User: The target is a DUF1542 domain-containing protein from Staphylococcus.

Target sequence: MDQAKTTGNTEINNIQPEVVKKSLARQAIDEVAKVKKEKINQMLDATEEEKEAAKQKVDEEVIKAKNNINQATTNDGVNNAKTTGKNTIENIQPEVVKNQKQDKR

Starting nanobody, numbered sequentially like the target: QVQLVESGGSLVQPGGSLRLSCAASGRTFSLKYAGWFRQAPGKEREFVAAISLFVGKTNYADSAKGRFTLSRDNTKNTVYLQMNSLKPDDTAVYYCAADTAYRAFRRAENYDYWGQGTQVTVSS

Computed backbone of the complex, before any changes:
């Protein structure tokens, strides 16, 4: 009974409209952000305060990426927004070097 | 490129409330954090509260938790510090500060812009 249902669901999922693709793209952004935050937590050269600020930067980039995904009108647009958001998030680093040279009051 | 102006400092009785305002002008879209620091006579400037302006996440010093609330009005480029249950130990000059990067928000040296301060005095 369920074998045909399982096969049909797989094929249906492969041909679903862009609404399904946007949902999957937003989920991919959430997963990239989770992994990035875990990497930030493990950075030995950053203080806990620097790590927290970097994770808040991750939160901002998640919101921007999801907005770009939501505004896309084509499958290529969704994939481009996802890839851009992923790369931006993965490049986030705590701001550690600048603090050592700043003499601000 | 950014100017910060505090207002709302006053003399209040213990247990009273006060709302501080910090209005930003200039290139405010570049700001990532806004926060409040305070300095009592003879003491070092200490962190009170900060908010991430895009995300809206608030962070408080232990001395402020449960009594102070930081909020924002992005349409007016203004942040507010609502201070309740005020104590004599809260007496200080309160400074608004803003940072253009996601740096450690509890460290005063990371903030690029500062207001001139507003005096809060809690006395019977």
């Amino acid at each position: 009974m369920d074998q045909a249902k399982t096969t049909g669901n797989t094929e249906i999922n492969n041909i679903q409209p862009e609404v399904v693709k946007k949902s999957l793209a937003r989920q991919a952004i959430d997963e990239v952000a989770k992994v990035k935050k875990e990497k930030i937590n493990q950075m030995l050269d950053a203080t806990e305060e620097e790590k927290e600020a970097a994770k808040q930067k991750v939160d901002e980039e998640v919101i921007k990426a999801k907005n770009n995904i939501n505004q896309a009108t084509t499958n290529d647009g969704v994939n481009n927004a996802k890839t851009t958001g992923k790369n931006t998030i993965e490049n986030i680093q705590p701001e550690v070097v600048k603090n050592q040279k700043q003499d601000k009051r | 490129q950014v100017q910060l102006v505090e207002s709302g400092g006053s003399l209040v009785q213990p247990g009273g409330s006060l709302r501080l305002s910090c209005a930003a002008s200039g290139r405010t879209f570049s700001l990532k954090y806004a926060g409040w620091f305070r300095q009592a006579p003879g003491k070092e400037r200490e962190f009170v509260a900060a908010i991430s302006l895009f995300v809206g996440k608030t962070n408080y010093a232990d001395s402020a938790k449960g009594r102070f609330t930081l909020s924002r009005d992005n349409t007016k480029n203004t942040v507010y510090l609502q201070m309740n249950s005020l104590k004599p130990d809260d007496t200080a000059v309160y400074y608004c500060a803003a940072d253009t990067a996601y740096r450690a928000f509890r460290r005063a040296e990371n903030y690029d812009y500062w207001g001139q301060g507003t005096q809060v005095t809690v006395s019977s």

All structures and binding effects here are computed estimates, untested by experiment.

The binder's Lys32, in CDR1, forms a salt bridge with target Glu60 and lies near target Lys64. Is the p.Lys32Gly variant predicted to bind more or less tightly than the starting baseline?

Advisor: Far less tightly, with no reliable pose in the model. Glycine relieves any repulsion from Lys64, but losing the salt bridge and loosening the loop probably cost more.

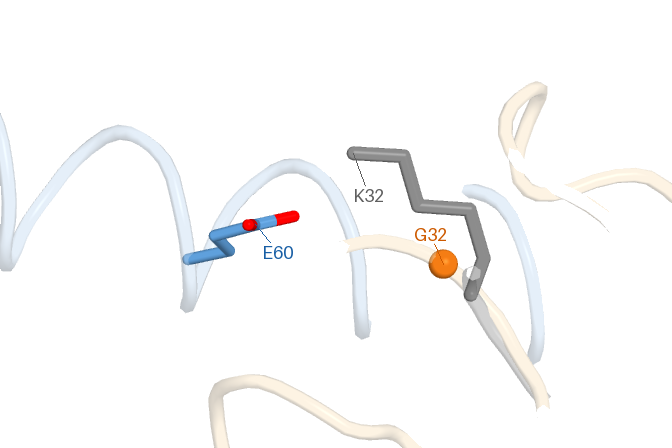
The p.Lys32Gly site beside Glu60, with the old side chain gray, the new one orange and target residues blue. Each close-up shows one of several predicted models, with close polar atoms joined by dashes; the text goes by what most predictions agree on, which may be fewer bonds.

User: Binder Glu109, in CDR3, has no consistent target contact. Does p.Glu109Trp improve predicted binding?

Advisor: It appears not; little changes. Tryptophan rests against target Lys98 and hydrogen-bonds to its backbone, while binder Arg107 gains a salt bridge with target Glu49. These additions bring no clear benefit, so Glu109 stays.

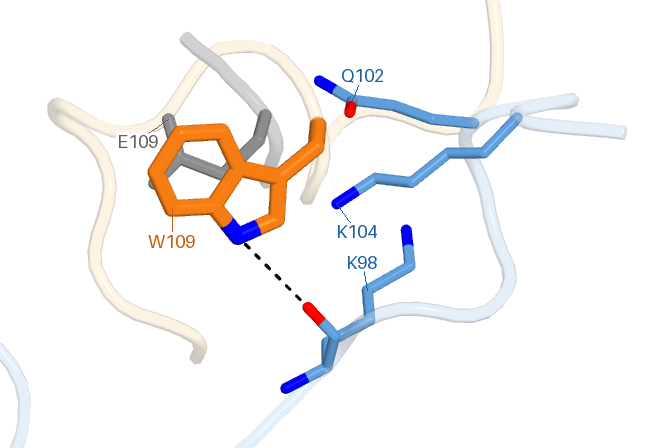
The p.Glu109Trp site with target Lys98, Gln102 and Lys104.

User: Binder Phe54, in CDR2, lies against target Glu60, Ile63 and Lys64. Is modeled binding preserved with p.Phe54Leu?

Advisor: No, it drops sharply, and the placement becomes uncertain. Leucine is also hydrophobic, but probably cannot cover this stretch of helix as a flat ring does.

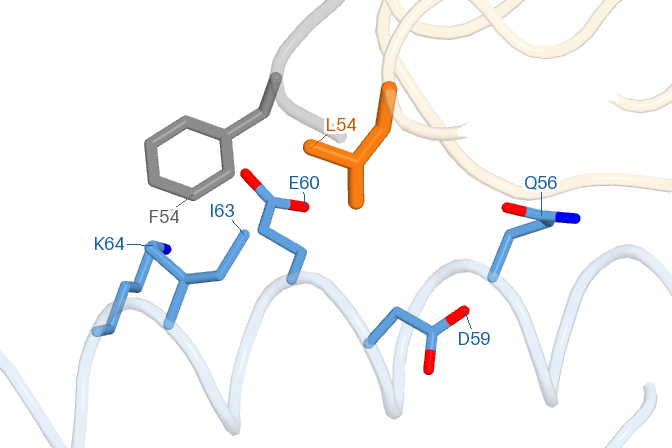
The p.Phe54Leu site with target Glu60, Ile63 and Lys64.

User: Binder Tyr33, in CDR1, contacts target Ala53 and Gln56, hydrogen-bonding to the latter. Should p.Tyr33Phe bind more or less tightly than the baseline?

Advisor: More tightly, by prediction, and it becomes the baseline. The ring keeps both contacts without the hydrogen bond. Binder Arg107 gains a salt bridge with target Glu49, while binder Tyr102 leaves Ala53. The hydroxyl may not have repaid the cost of shedding its water.

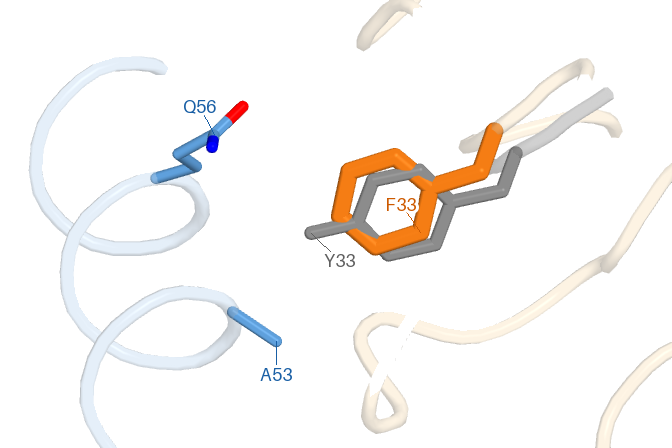
The p.Tyr33Phe site with target Ala53 and Gln56.

User: Binder Arg103, in CDR3, leans on target Glu95. Is p.Arg103Asp a predicted improvement?

Advisor: It appears not; binding worsens greatly, with no dependable pose. A short acidic side chain plausibly loses arginine's reach and repels the glutamate.

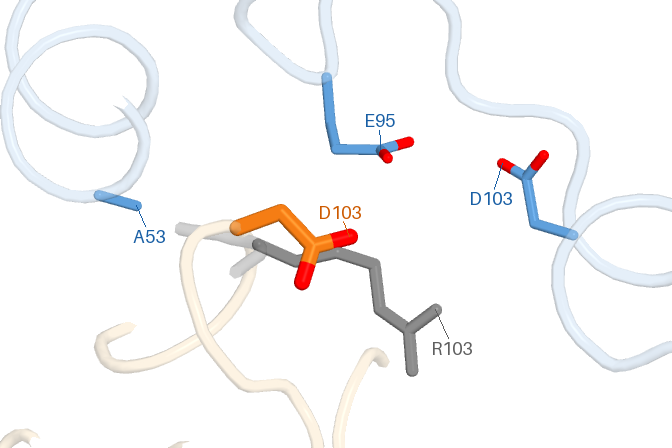
The p.Arg103Asp variant overlaid on the baseline's pose, with the target's Ala53, Glu95 and Asp103.

User: Binder Tyr102, in CDR3, sits against target Gln56, Lys57 and Glu60, with a hydrogen bond to Glu60. Does modeled binding hold up with p.Tyr102Asp?

Advisor: No, it falls steeply, and the model finds no convincing arrangement. Aspartate removes a broad packing surface and brings negative charge near Glu60, both likely penalties.

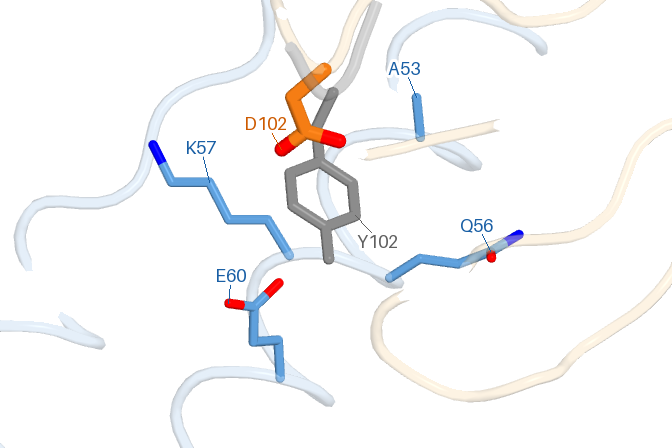
The p.Tyr102Asp variant overlaid on the baseline's pose, with target Ala53, Gln56, Lys57 and Glu60.

User: Binder Phe105, in CDR3, rests on target Glu52. Is p.Phe105Pro expected to strengthen or weaken binding?

Advisor: Weaken it. Proline only grazes target Glu49 and Ala53, although binder Tyr102 regains Ala53. The missing aromatic surface is a likely cause, and proline may also strain the loop.

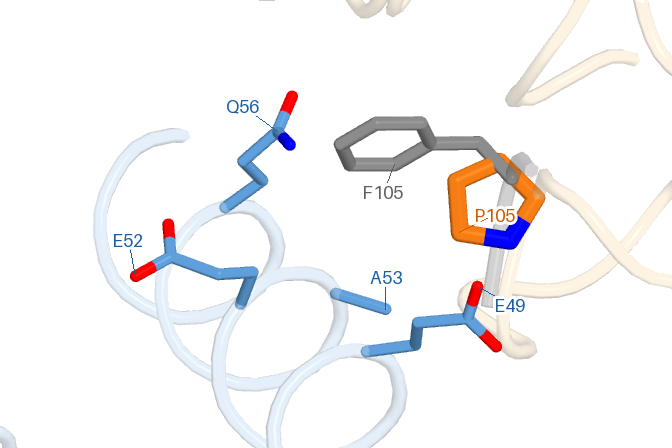
The p.Phe105Pro site with target Glu49, Glu52, Ala53 and Gln56.

User: Binder Phe54 still contacts target Glu60, Ile63 and Lys64. Does p.Phe54Tyr improve the binder in the predictions?

Advisor: It appears so, and this mutation joins the baseline. Tyrosine touches the same residues, so the contacts don't explain the gain. It keeps the ring that leucine lacked, and its hydroxyl may suit the polar surroundings.

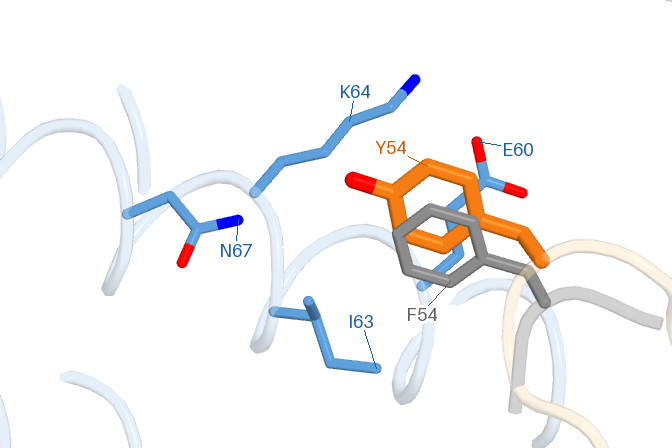
The p.Phe54Tyr site with target Glu60, Ile63, Lys64 and Asn67.

User: Binder Arg103 remains against target Glu95. Is predicted binding preserved with p.Arg103Val?

Advisor: No, it is greatly reduced, and no trustworthy pose emerges. Valine is uncharged, so repulsion alone cannot explain this position's sensitivity. Arginine's length or positive charge probably matters.

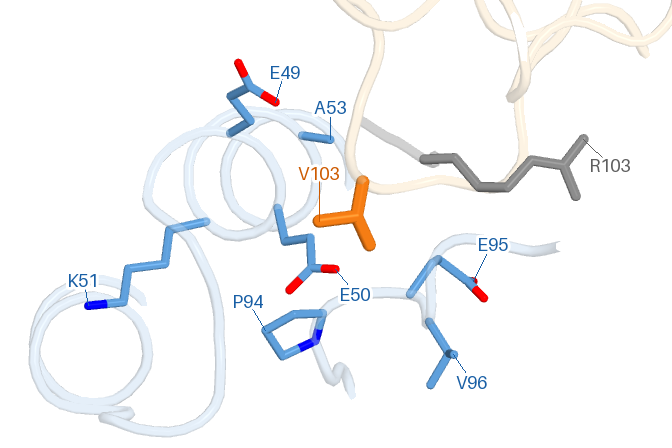
The p.Arg103Val variant overlaid on the baseline's pose, with target residues including Glu49, Glu50 and Glu95.

User: Binder Arg107, in CDR3, lies along target Glu49 and forms a salt bridge with it. Is p.Arg107Ile predicted to bind more or less tightly?

Advisor: Less tightly. Isoleucine merely brushes target Glu49 and Val97. It cannot pair with the acid and is probably too short to keep the packing.

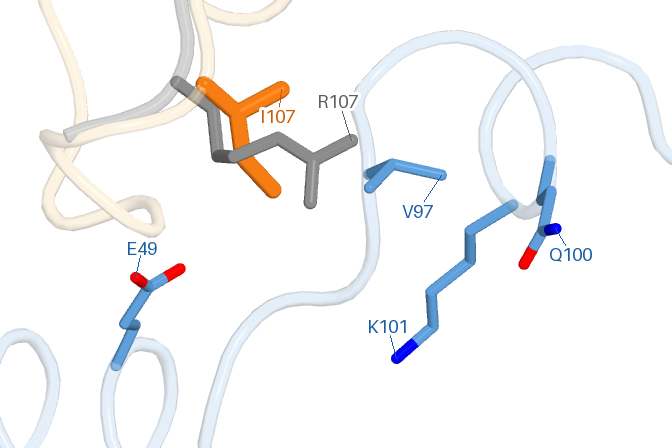
The p.Arg107Ile site with target Glu49, Val97, Gln100 and Lys101.

User: Binder Ala108, in CDR3, makes no lasting target contact. Does p.Ala108Pro improve modeled binding?

Advisor: It appears not; the result is about level. Proline also stays clear of the target, and the loop seems to tolerate it. Alanine remains.

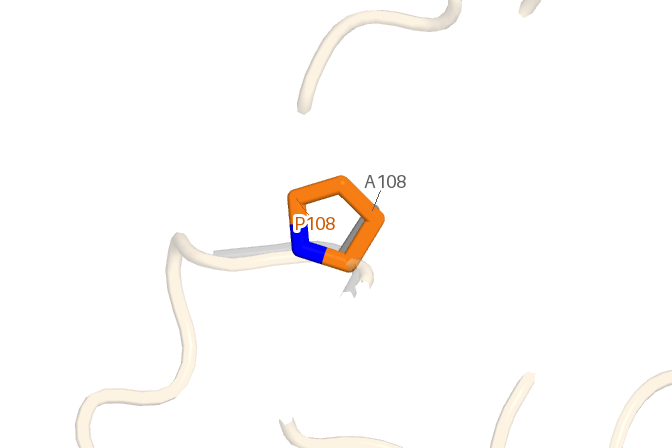
The p.Ala108Pro site, with no target residue close enough to draw.

User: Returning to binder Arg103 and its contact with target Glu95, is predicted binding maintained with p.Arg103Asn?

Advisor: No, it is far weaker, again without a settled pose. Acidic, hydrophobic and neutral polar replacements all fare badly. Each is shorter than arginine and lacks its positive charge, so those two properties cannot be separated.

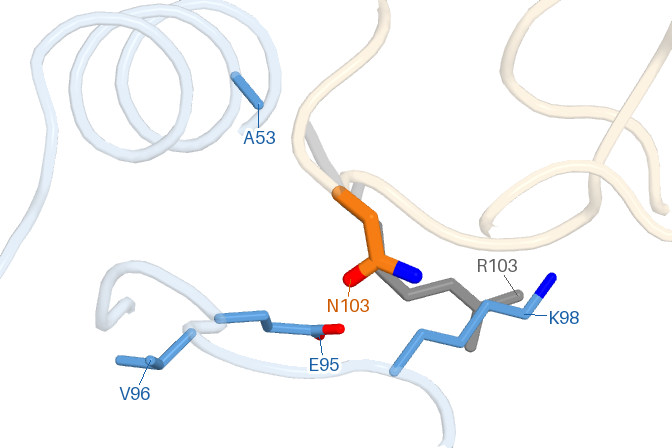
The p.Arg103Asn site with target Ala53, Glu95, Val96 and Lys98.

User: Binder Asn110, in CDR3, only skims target Val97 and Lys98. Should p.Asn110Lys bind more or less tightly?

Advisor: Much less tightly, the model suggests. Lysine finds no stable contact, binder Ala104 loses target Glu50, and binder Phe105 loses target Ala53. Repulsion from Lys98 or a change in loop shape could be displacing CDR3.

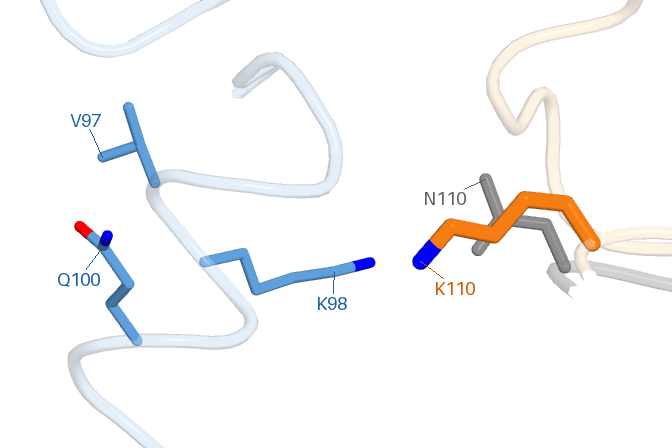
The p.Asn110Lys site with target Val97, Lys98 and Gln100.

User: Binder Asp99, at the start of CDR3, has no regular target contact. Is p.Asp99Leu a predicted improvement?

Advisor: It appears so, and it is carried into the baseline. Leucine makes no steady contact either, but binder Phe105 gains target Gln56 while binder Phe33 loses target Ala53. The benefit is probably indirect, through loop packing or one less negative charge near an acidic surface.

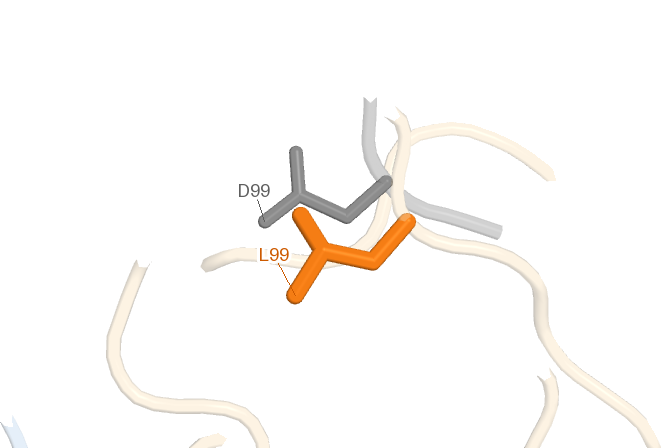
The p.Asp99Leu site, with no target residue close enough to draw.

User: Binder Ala101, in CDR3, lightly touches target Glu95. Is modeled binding preserved with p.Ala101Arg?

Advisor: Yes, essentially unchanged. The new arginine lies against Glu95, and both it and binder Arg103 form salt bridges there. The cost of ordering and desolvating these side chains may cancel the attraction. Ala101 stays.

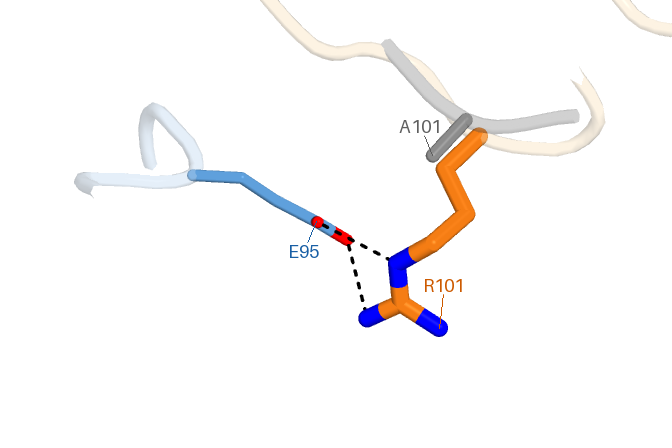
The p.Ala101Arg site with target Glu95.

User: Binder Ala108 still has no steady contact. With Leu99 present, is p.Ala108Pro expected to bind more or less tightly?

Advisor: About equally, by prediction. Proline again makes no lasting contact, suggesting a tolerant position, and the baseline stands.

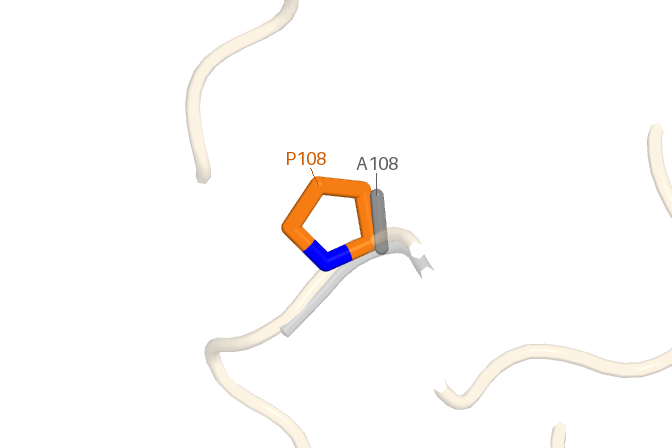
The p.Ala108Pro site in the Leu99 background, with no target residue close enough to draw.

User: Binder Tyr54 covers target Glu60, Ile63 and Lys64. Does p.Tyr54Arg improve predicted binding?

Advisor: It appears not; binding worsens markedly. Arginine keeps only Glu60. Binder Asn59 loses its hydrogen bond to target Gln56, and binder Ala104 and Phe105 lose target Glu50 and Gln56, respectively. As with leucine, the absent ring is the likely problem, perhaps compounded by repulsion from Lys64.

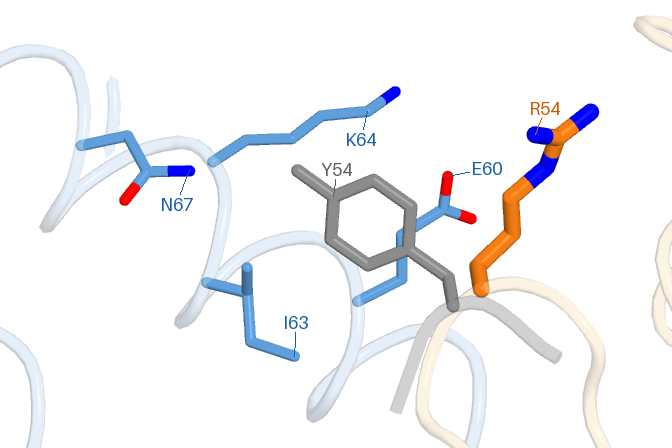
The p.Tyr54Arg site with target Glu60, Ile63, Lys64 and Asn67.

User: Which design comes out best overall?

Advisor: The p.Tyr33Phe + p.Phe54Tyr + p.Asp99Leu variant, which has a confidently modeled interface and is predicted to bind far better than the start.

Its sequence is: QVQLVESGGSLVQPGGSLRLSCAASGRTFSLKFAGWFRQAPGKEREFVAAISLYVGKTNYADSAKGRFTLSRDNTKNTVYLQMNSLKPDDTAVYYCAALTAYRAFRRAENYDYWGQGTQVTVSS

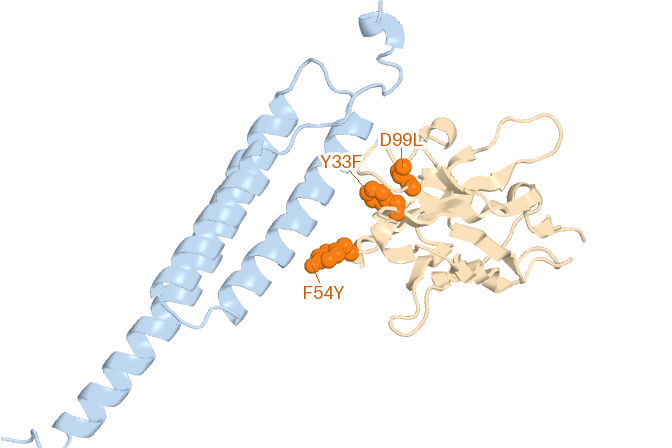
The final complex, with the target pale blue, the binder pale orange and the mutated side chains as orange spheres.

User: What does this target want from a binder?

Advisor: The predictions favor aromatic rings along the target's helical face from Glu49 to Lys64. On the binder, that means tyrosine at 54 over Glu60, Ile63 and Lys64, Tyr102 across Ala53 to Glu60, Phe105 on Glu52, Ala53 and Gln56, and phenylalanine rather than tyrosine at 33, against Gln56.

They also favor long, positive side chains facing the target's acids: Lys32 at Glu60, Arg103 at Glu95 and Arg107 at Glu49. Behind the interface, leucine is preferred to aspartate at binder position 99.

The changes to avoid are removing those rings, shortening those basic residues, and placing lysine at binder position 110, near target Lys98. Extra contacts from positions 101 and 109, or proline at 108, offer no clear predicted gain.